Target, an SMP-30/gluconolaconase/LRE domain-containing protein from Cyanophyceae: MKVDTQGNVYSTGPGGVWIFSPEGKLIDKIAVPEVATNLAWGDQNNQTLYVTANTSVYRIRLQIPGLVSY

Starting antibody Fv: VH: EVQLVESGGDLVKPGGSLKLSCAASRFPVSIFSMSWVRQTPDKRLEWVATILSDGNEKYYPDSVKGRFTISRDNAKNTLYLQMSSLRSEDTAMYYCARSFLRVLDYWGQGTSVTVSS VL: DVVMTQTPLSLPVSLGDQASISCRSSQSLLFSKSITLLHWYLQKPGQSPKVLMYKASNRASGVSDRFSGSGSGTDFTLKISRVEAEDLGVYFCSQSVDEPWTFGAGTKLELK

Modelled complex:
């Protein structure tokens, strides 16, 4: 579970990444065909979301950058 | 870089059908919600379809419901808009767009559809 | 449907001017206590729309800090502190709280 600079909560699990408001309301879901295990922002200006899954790493370029607070 | 490239726009008579395509680069179309948005000749923007990230649910405004179908082909990494029973008010530039956090964060360049006698 | 009303529809400016664009919604755009789903898109001449601001006050990647957004509930404002040539085009506000997602009619920022 990770939090971006806007307070959104990213929860990894079966079928992808669920994204919730700080109050717990579902905003969006990124569908991944495997069990998602972890995520991180990377690359210049944190514009790339990396999602690890059982057999793969997904790289996703975003226009809405995030920072993860662990 | 993420790119979205629409194609298939044409001149069509009223009552006709047309299928638009949107080829995506640098991300799989299956992992995001994807949308079609049109810009009418008066330059107004109108949302016309969304397919959710898991591919199970599709949404349309009343103006196109029952006439338009959004779909995607994950093997070709391509989004589609099947349009039928076309009317003159469907004349527009059709954009595909990617949705993240309910924001349309990448848009294609558009494909032009003209419905005229 | 949520009606989005922009004013003005045309905004003539000189380079270096401050510009302000208003957007009003017919319903509150609060999605949750901390999230307002009001966005701004810029369509430069001959181009497709591109995200400029999201969630009222947040700049999209690569957007100059000359842009700022404010407002809550139903009343929103986009400001440009010093207009540059690259800022010219049509600005659309949009809501994504309720379907159908809707757009304002646009504000054309243009040189006098």
């Amino acid at each position: 579970m990770k939090v971006d600079t806007q307070g959104n909560v990213y929860s990894t699990g079966p079928g992808g990444v669920w994204i919730f408001s700080p109050e717990g309301k579902l905003i969006d879901k990124i569908a991944v065909p495997e069990v998602a295990t972890n995520l991180a922002w990377g690359d210049q200006n944190n514009q790339t979301l990396y999602v690890t899954a059982n057999t793969s790493v997904y790289r996703i370029r975003l226009q809405i950058p995030g920072l993860v607070s662990y | 870089e993420v790119q979205l490239v629409e194609s298939g726009g044409d001149l069509v008579k009223p009552g006709g059908s047309l299928k638009l395509s949107c080829a995506a680069s640098r991300f799989p179309v299956s992992i995001f919600s994807m949308s079609w948005v049109r810009q009418t000749p008066d330059k107004r923007l109108e949302w016309v379809a969304t397919i959710l990230s898991d591919g199970n649910e599709k949404y349309y405004p009343d103006s196109v419901k029952g006439r338009f179908t959004i779909s995607r082909d994950n093997a070709k990494n391509t989004l589609y808009l099947q349009m039928s029973s076309l009317r003159s008010e469907d004349t527009a530039m059709y954009y595909c767009a990617r949705s993240f956090l309910r924001v349309l964060d990448y848009w294609g360049q558009g494909t032009s559809v003209t419905v005229s006698s | 449907d949520v009606v989005m009303t922009q004013t003005p529809l045309s905004l003539p400016v000189s380079l270096g001017d401050q510009a302000s664009i208003s957007c009003r919604s017919s319903q509150s755009l609060l999605f949750s206590k901390s999230i307002t789903l009001l966005h701004w898109y810029l369509q430069k001449p001959g181009q497709s729309p591109k995200v400029l601001m999201y969630k009222a006050s947040n700049r999209a990647s690569g957007v100059s800090d000359r842009f700022s957004g404010s407002g809550s509930g139903t009343d929103f404002t986009l400001k440009i502190s010093r207009v540059e040539a690259e800022d010219l085009g049509v600005y659309f506000c949009s809501q994504s709280v309720d379907e159908p997602w809707t757009f304002g009619a646009g504000t054309k920022l243009e040189l006098k």

The site combines hydrophobic target residues (I19, I27, I30, I60, L62, I64) with polar ones such as Q6, E23, D28 and Q63. The heavy chain (HC) lies along target I27–A31 and I60–I64, while the light chain (LC) meets S21–I27, Q6, Q47, Q63 and I64. Binder residues carry a chain label, and numbering is sequential along each chain. All structures and outcomes here are model predictions, not experimental results. Each mutant is compared with the template, the best design so far.

HC F100W with LC S34N/Y54S leaves predicted affinity about the same. In CDR-H3, HC W100 keeps the phenylalanine's packing on target I19, I30 and L62 but loses I64. LC N34 gives up the hydrogen bonds to target E23, and LC S54 only grazes I64. New contacts from LC K33 and V51 to those two residues may compensate.

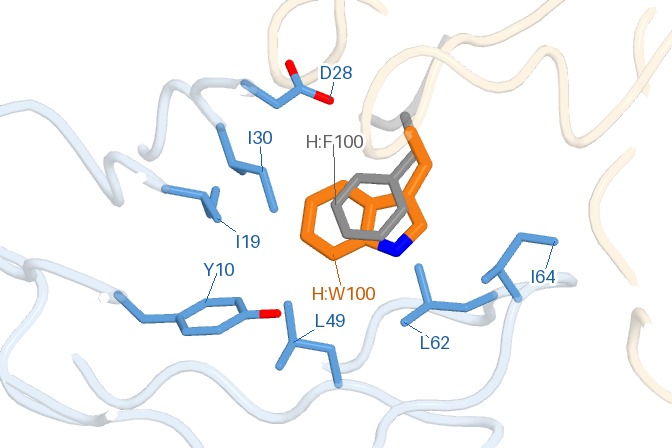
HC F100W near target I19, I30, L62 and I64, with the old side chain gray, the new one orange and target residues blue. Throughout, dashed lines are the polar contacts of just the one model drawn; the discussion ignores those that don't recur across predictions.

HC L101Y with LC S32H/N58H is predicted to impair binding. In the template, HC L101 packs on target I19 and I27, while LC S32 and N58 hydrogen-bond to E23 and Q6. Three rings may crowd these positions, but the mutant cannot be placed reliably, so the cause is unclear.

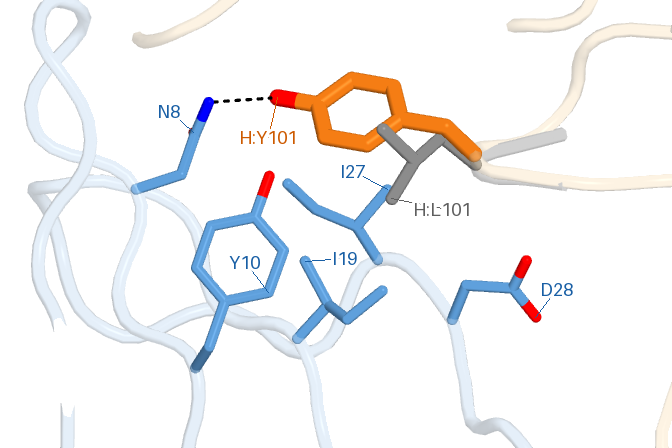
HC L101Y beside target I19, I27 and D28.

For HC F100Y/R102A with LC S32G, predicted affinity is lower. The substitutions add a hydroxyl to a ring in hydrophobic surroundings and remove side chains that contact target I27 and E23. Any of these could be costly, and the pose is too uncertain to separate them.

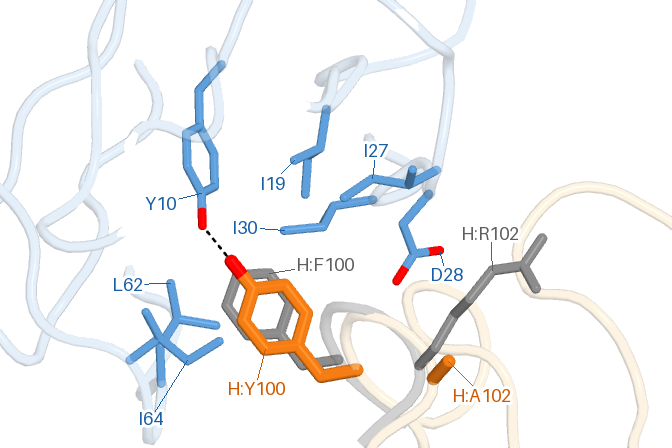
HC F100Y/R102A with target I19, I27, I30, L62 and I64.

HC R102W with LC F31M/Y54H is inferior by the score. It replaces two residues that pack on target I27, HC R102 and LC F31, along with the LC tyrosine against I64. No dependable structure shows what the replacements do.

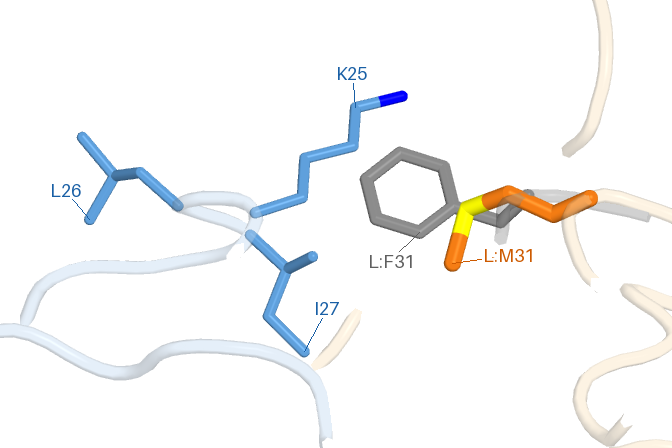
LC F31M beside target K25, L26 and I27.

HC S99E with LC F31Y/S61D makes little difference to predicted affinity. LC Y31 stays on target K25 and hydrogen-bonds to the L26 backbone, but no longer packs on L26 or I27. LC D61 loses target Q47, and HC E99 brings a like charge close to D28. A new salt bridge from HC D54 to target K29 may offset these costs.

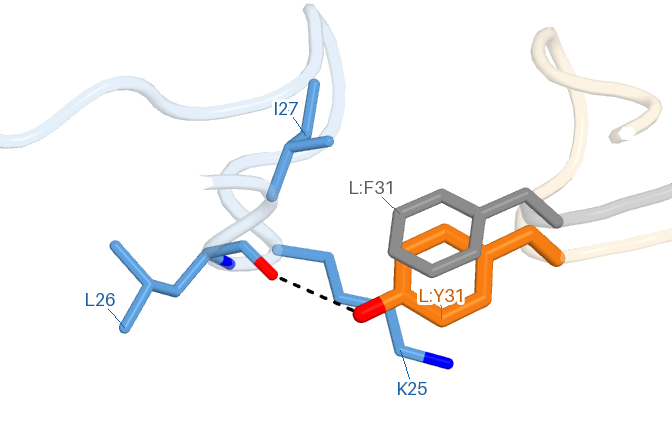
LC F31Y with target K25, L26 and I27.

With HC I31L and LC F31E/S61N, predicted affinity again holds level. HC L31 keeps target I30 and I60 but loses A31. LC E31 abandons the ring's contacts and sits near the similarly charged target E23, while LC N61 still bonds to Q47 and Q63. Gains by HC S33 and L52 around target D28 may balance the losses.

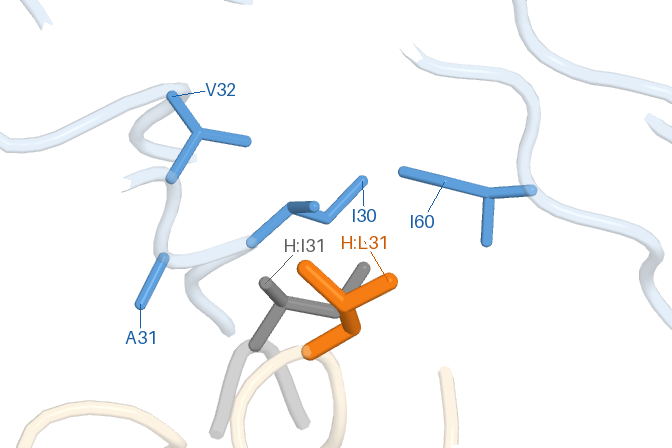
HC I31L near target I30, A31 and I60.

LC S34T is about even with the template by the score. The CDR-L1 serine hydrogen-bonds to target E23 through both backbone and side chain. Threonine retains a hydroxyl, but the modelled pose is too uncertain to say whether those bonds survive.

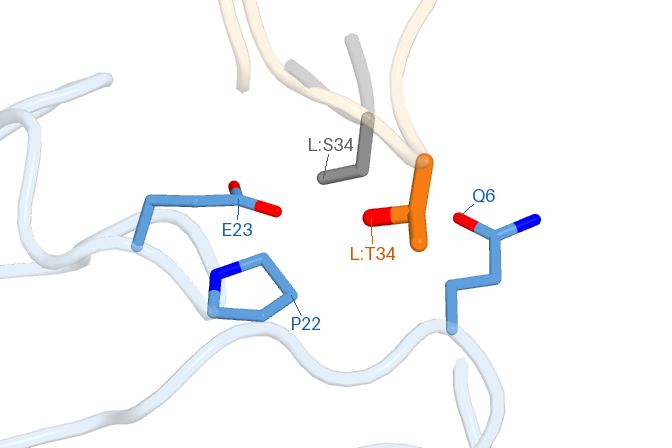
LC S34T beside target P22 and E23.

HC F32L is expected to enhance affinity greatly. In CDR-H1, the phenylalanine packs on target I60 and L62, whereas leucine packs on I30. Neighbouring HC I31 trades packing on target A31 for Y58, and LC I35 loses I27. A smaller hydrophobic side chain may let the loop settle more comfortably, though the contacts alone do not explain so large a gain. This mutant becomes the template.

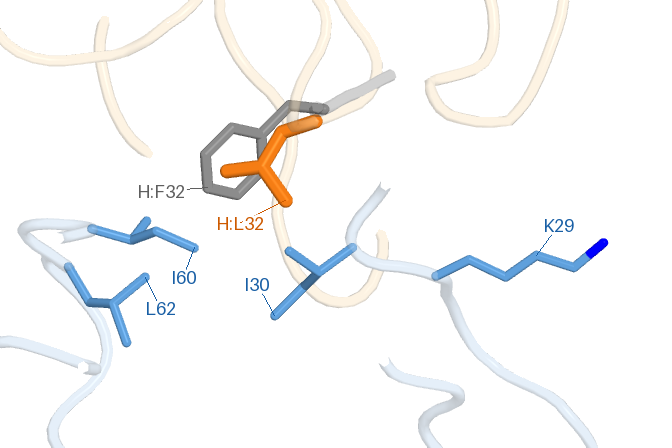
HC F32L among target I30, I60 and L62.

LC Y54R is predicted to impair binding. Arginine at this framework position still packs on target I64, but HC V103 loses that residue, and HC I31 loses I30 and Y58. A long, charged side chain beside the hydrophobic patch may disturb how the HC sits.

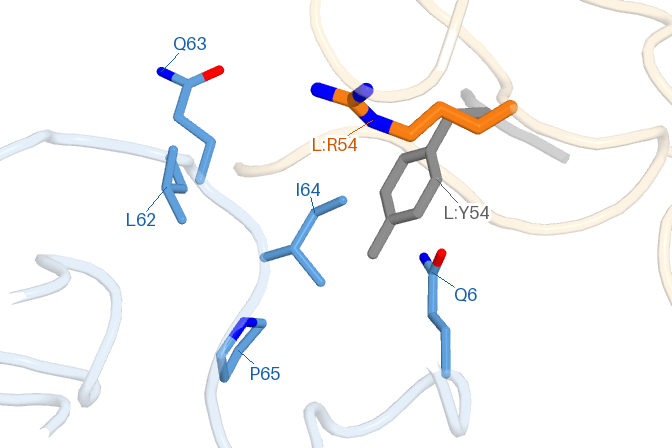
LC Y54R next to target Q6 and I64.

Predicted affinity decreases with HC V103A. The CDR-H3 valine packs on target I64, which alanine scarcely reaches. Removing two methyl groups probably leaves this hydrophobic residue less well covered.

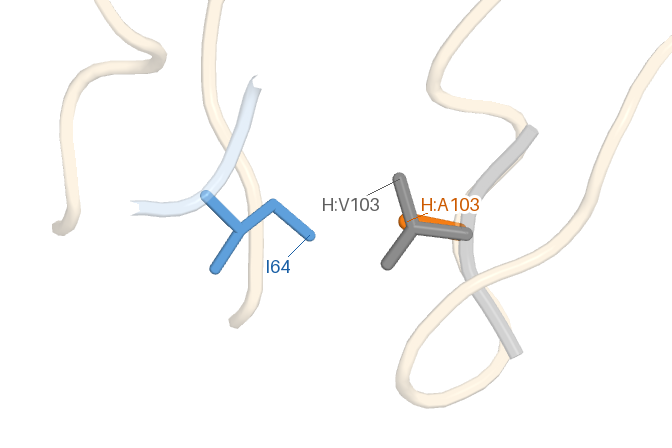
HC V103A facing target I64.

HC D54Y with LC T36I/K55N is superior by the score. In CDR-H2, HC Y54 packs on target K29, which the aspartate only brushed, and an aromatic ring suits the long aliphatic part of a lysine. LC N55 hydrogen-bonds to target Q6, where the template's lysine has only a marginal contact. LC position 36 makes no lasting contact before or after, and LC F31 and S32 both pick up target S21. No substitution can be credited alone, and all three are carried forward.

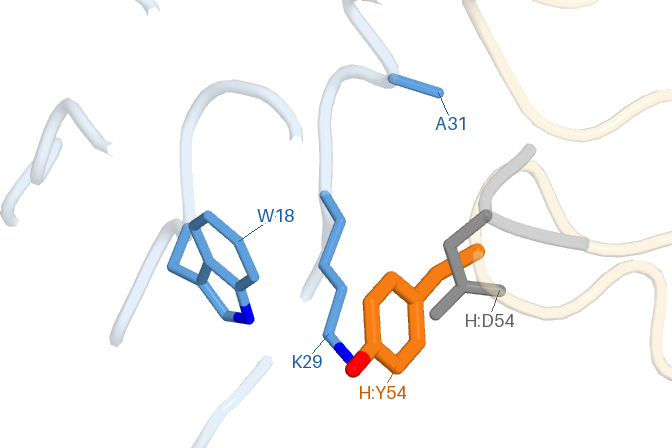
HC D54Y near target W18, K29 and A31.

LC S32Q is expected to reduce affinity. Serine hydrogen-bonds to target S21 and E23, while glutamine merely packs on S21 and K25. Adjacent LC F31 also loses its backbone bond to K25. The longer side chain seems unable to reproduce the close-range bonding of the hydroxyl.

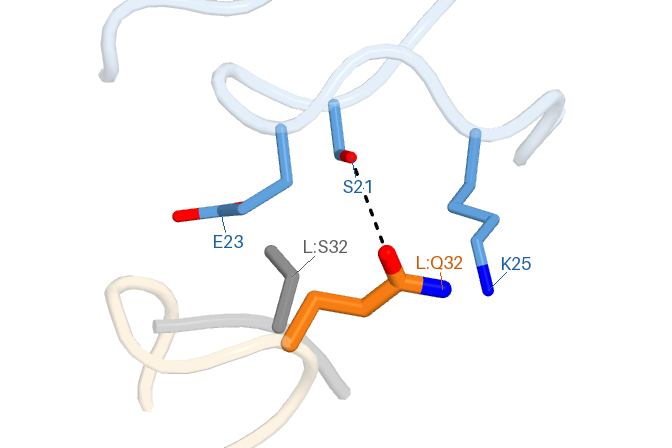
LC S32Q with target S21, E23 and K25.

With HC R102N, predicted affinity is lower. Arginine packs on target I27, but asparagine makes only glancing contact with I27 and D28. LC F31 and S32 lose target S21 as well. The arginine's value may lie in its length, which supplies a nonpolar surface for the isoleucine.

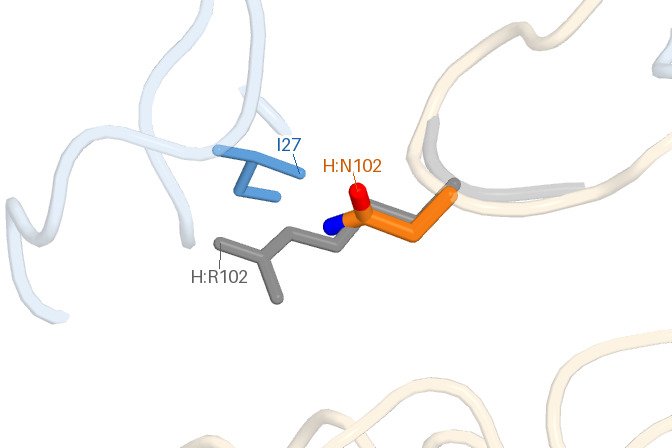
HC R102N beside target I27.

LC F31I is predicted to impair binding severely. Phenylalanine spans target S21, K25, L26 and I27, with a backbone bond to K25, whereas isoleucine packs only on E23. Contacts shift on the HC too, where I31 loses target I30 and Y58. Hydrophobicity alone is evidently insufficient, and branching near the backbone may be unsuitable. The ring is not always indispensable, since glutamate was tolerated alongside other substitutions on an earlier template.

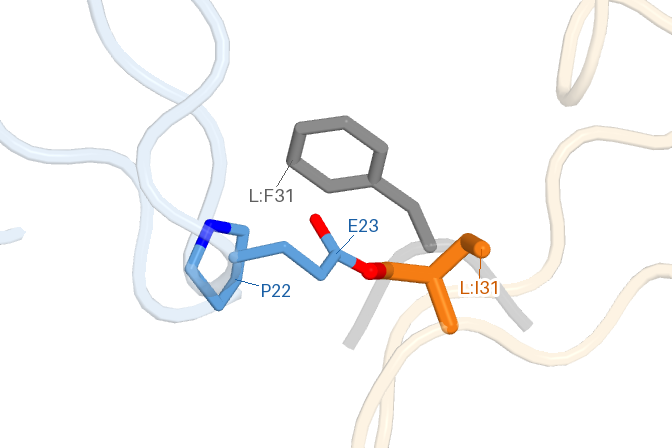
LC F31I near target P22 and E23, with the old binder laid onto the new pose.

For HC S53T/R98A with LC F31H, predicted affinity decreases sharply. In the template, HC S53 and R98 hydrogen-bond to the target backbone at K29 and R61. Alanine cannot replace the arginine's bond, and histidine is more polar than the ring it succeeds. With no trustworthy pose, the loss cannot be assigned to one position.

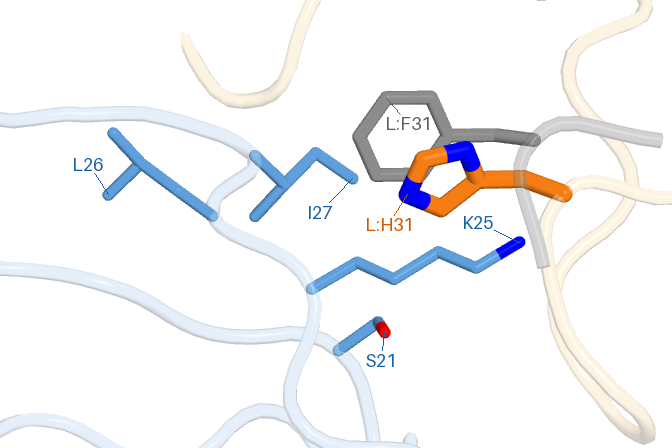
LC F31H with target S21, K25, L26 and I27.

HC D105E is predicted to improve binding. The CDR-H3 aspartate packs only on target Q63. Glutamate packs on L62, Q63 and I64 and hydrogen-bonds to the backbone of the latter two, while HC V2 gains target R61. The charge is unchanged, so the extra methylene probably helps by bringing the carboxylate within reach of the backbone. The substitution joins the template.

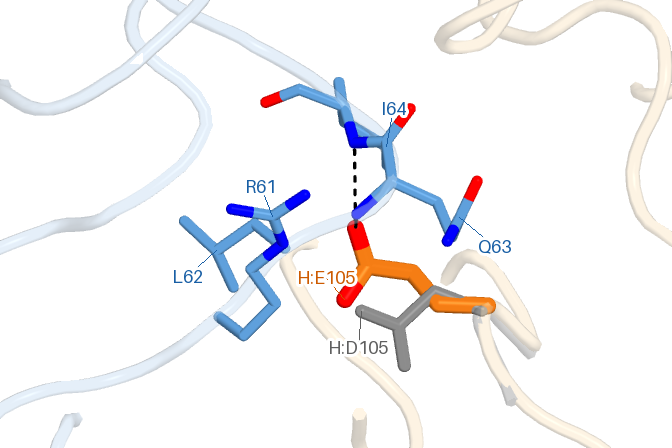
HC D105E along target R61, L62, Q63 and I64.

Predicted affinity increases with HC N56D and LC A60L/S61W. In CDR-L2, LC L60 packs on target Q63 and I64, where alanine hardly made contact. LC W61 gives up the serine's hydrogen bonds to Q47 and Q63, but packs on N45 and Q47 and bonds to N45. HC position 56 has no persistent target contact in either form. The larger LC side chains plausibly bury more surface, although their effects are not isolated. All three substitutions are kept.

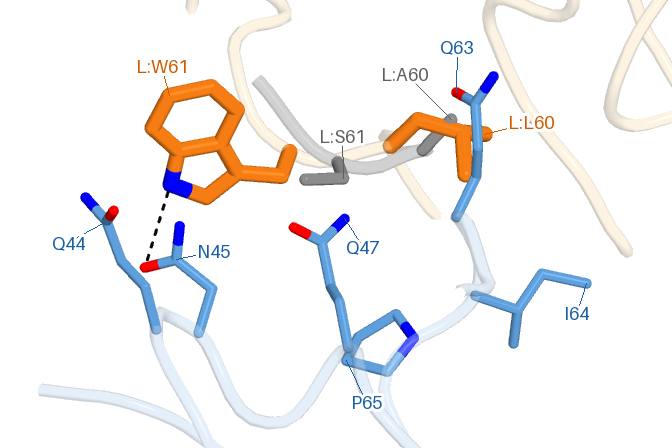
LC A60L/S61W near target N45, Q47, Q63 and I64.

HC S33P leaves predicted affinity essentially unchanged. Proline packs on target D28, which serine only skims, but HC Y54 loses its own packing there. One contact appears to replace another, and the template stands.

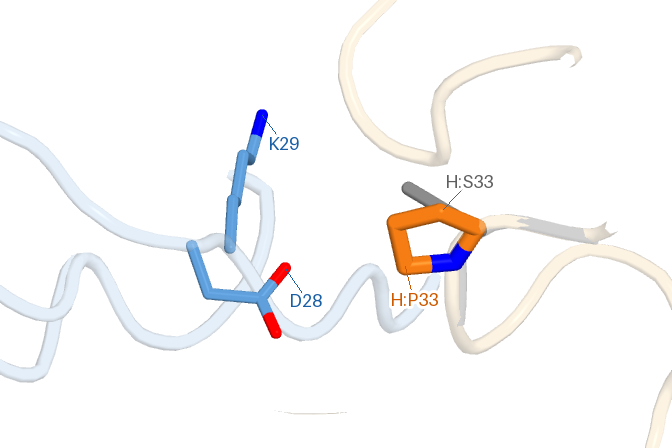
HC S33P beside target D28 and K29.

The best design carries HC F32L/D54Y/N56D/D105E and LC T36I/K55N/A60L/S61W. Its predicted affinity is far higher than that of the starting Fv, and its interface is modelled with confidence.

Final sequence: VH: EVQLVESGGDLVKPGGSLKLSCAASRFPVSILSMSWVRQTPDKRLEWVATILSYGDEKYYPDSVKGRFTISRDNAKNTLYLQMSSLRSEDTAMYYCARSFLRVLEYWGQGTSVTVSS VL: DVVMTQTPLSLPVSLGDQASISCRSSQSLLFSKSIILLHWYLQKPGQSPKVLMYNASNRLWGVSDRFSGSGSGTDFTLKISRVEAEDLGVYFCSQSVDEPWTFGAGTKLELK

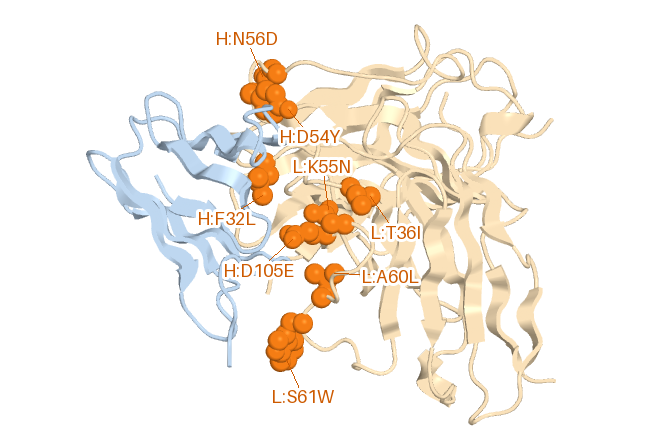
The final complex, with the target pale blue, the binder pale orange and side chains that differ from the start as orange spheres.

The predictions favor a binder that covers the target's hydrophobic residues with well-fitted side chains. HC I31, F100, L101 and V103 lie on target I19, I30, I60, L62 and I64, and leucine is strongly preferred to phenylalanine at HC 32. Long side chains suit HC 102, against target I27, and HC 105, where glutamate reaches the Q63–I64 backbone. On the LC, the model favors phenylalanine at 31, a small hydroxyl at 32 for target S21 and E23, and tyrosine over arginine at 54.

Around this core, HC Y54 and LC N55, L60 and W61 add contacts, though they are supported only in combination. The hydrogen bonds from HC S53 and R98 to the target backbone seem worth retaining, with the same caveat. The substitutions to avoid, by these predictions, are those that shorten HC 102 or 103, lengthen LC 32 to glutamine, put arginine at LC 54 or, most of all, place isoleucine at LC 31.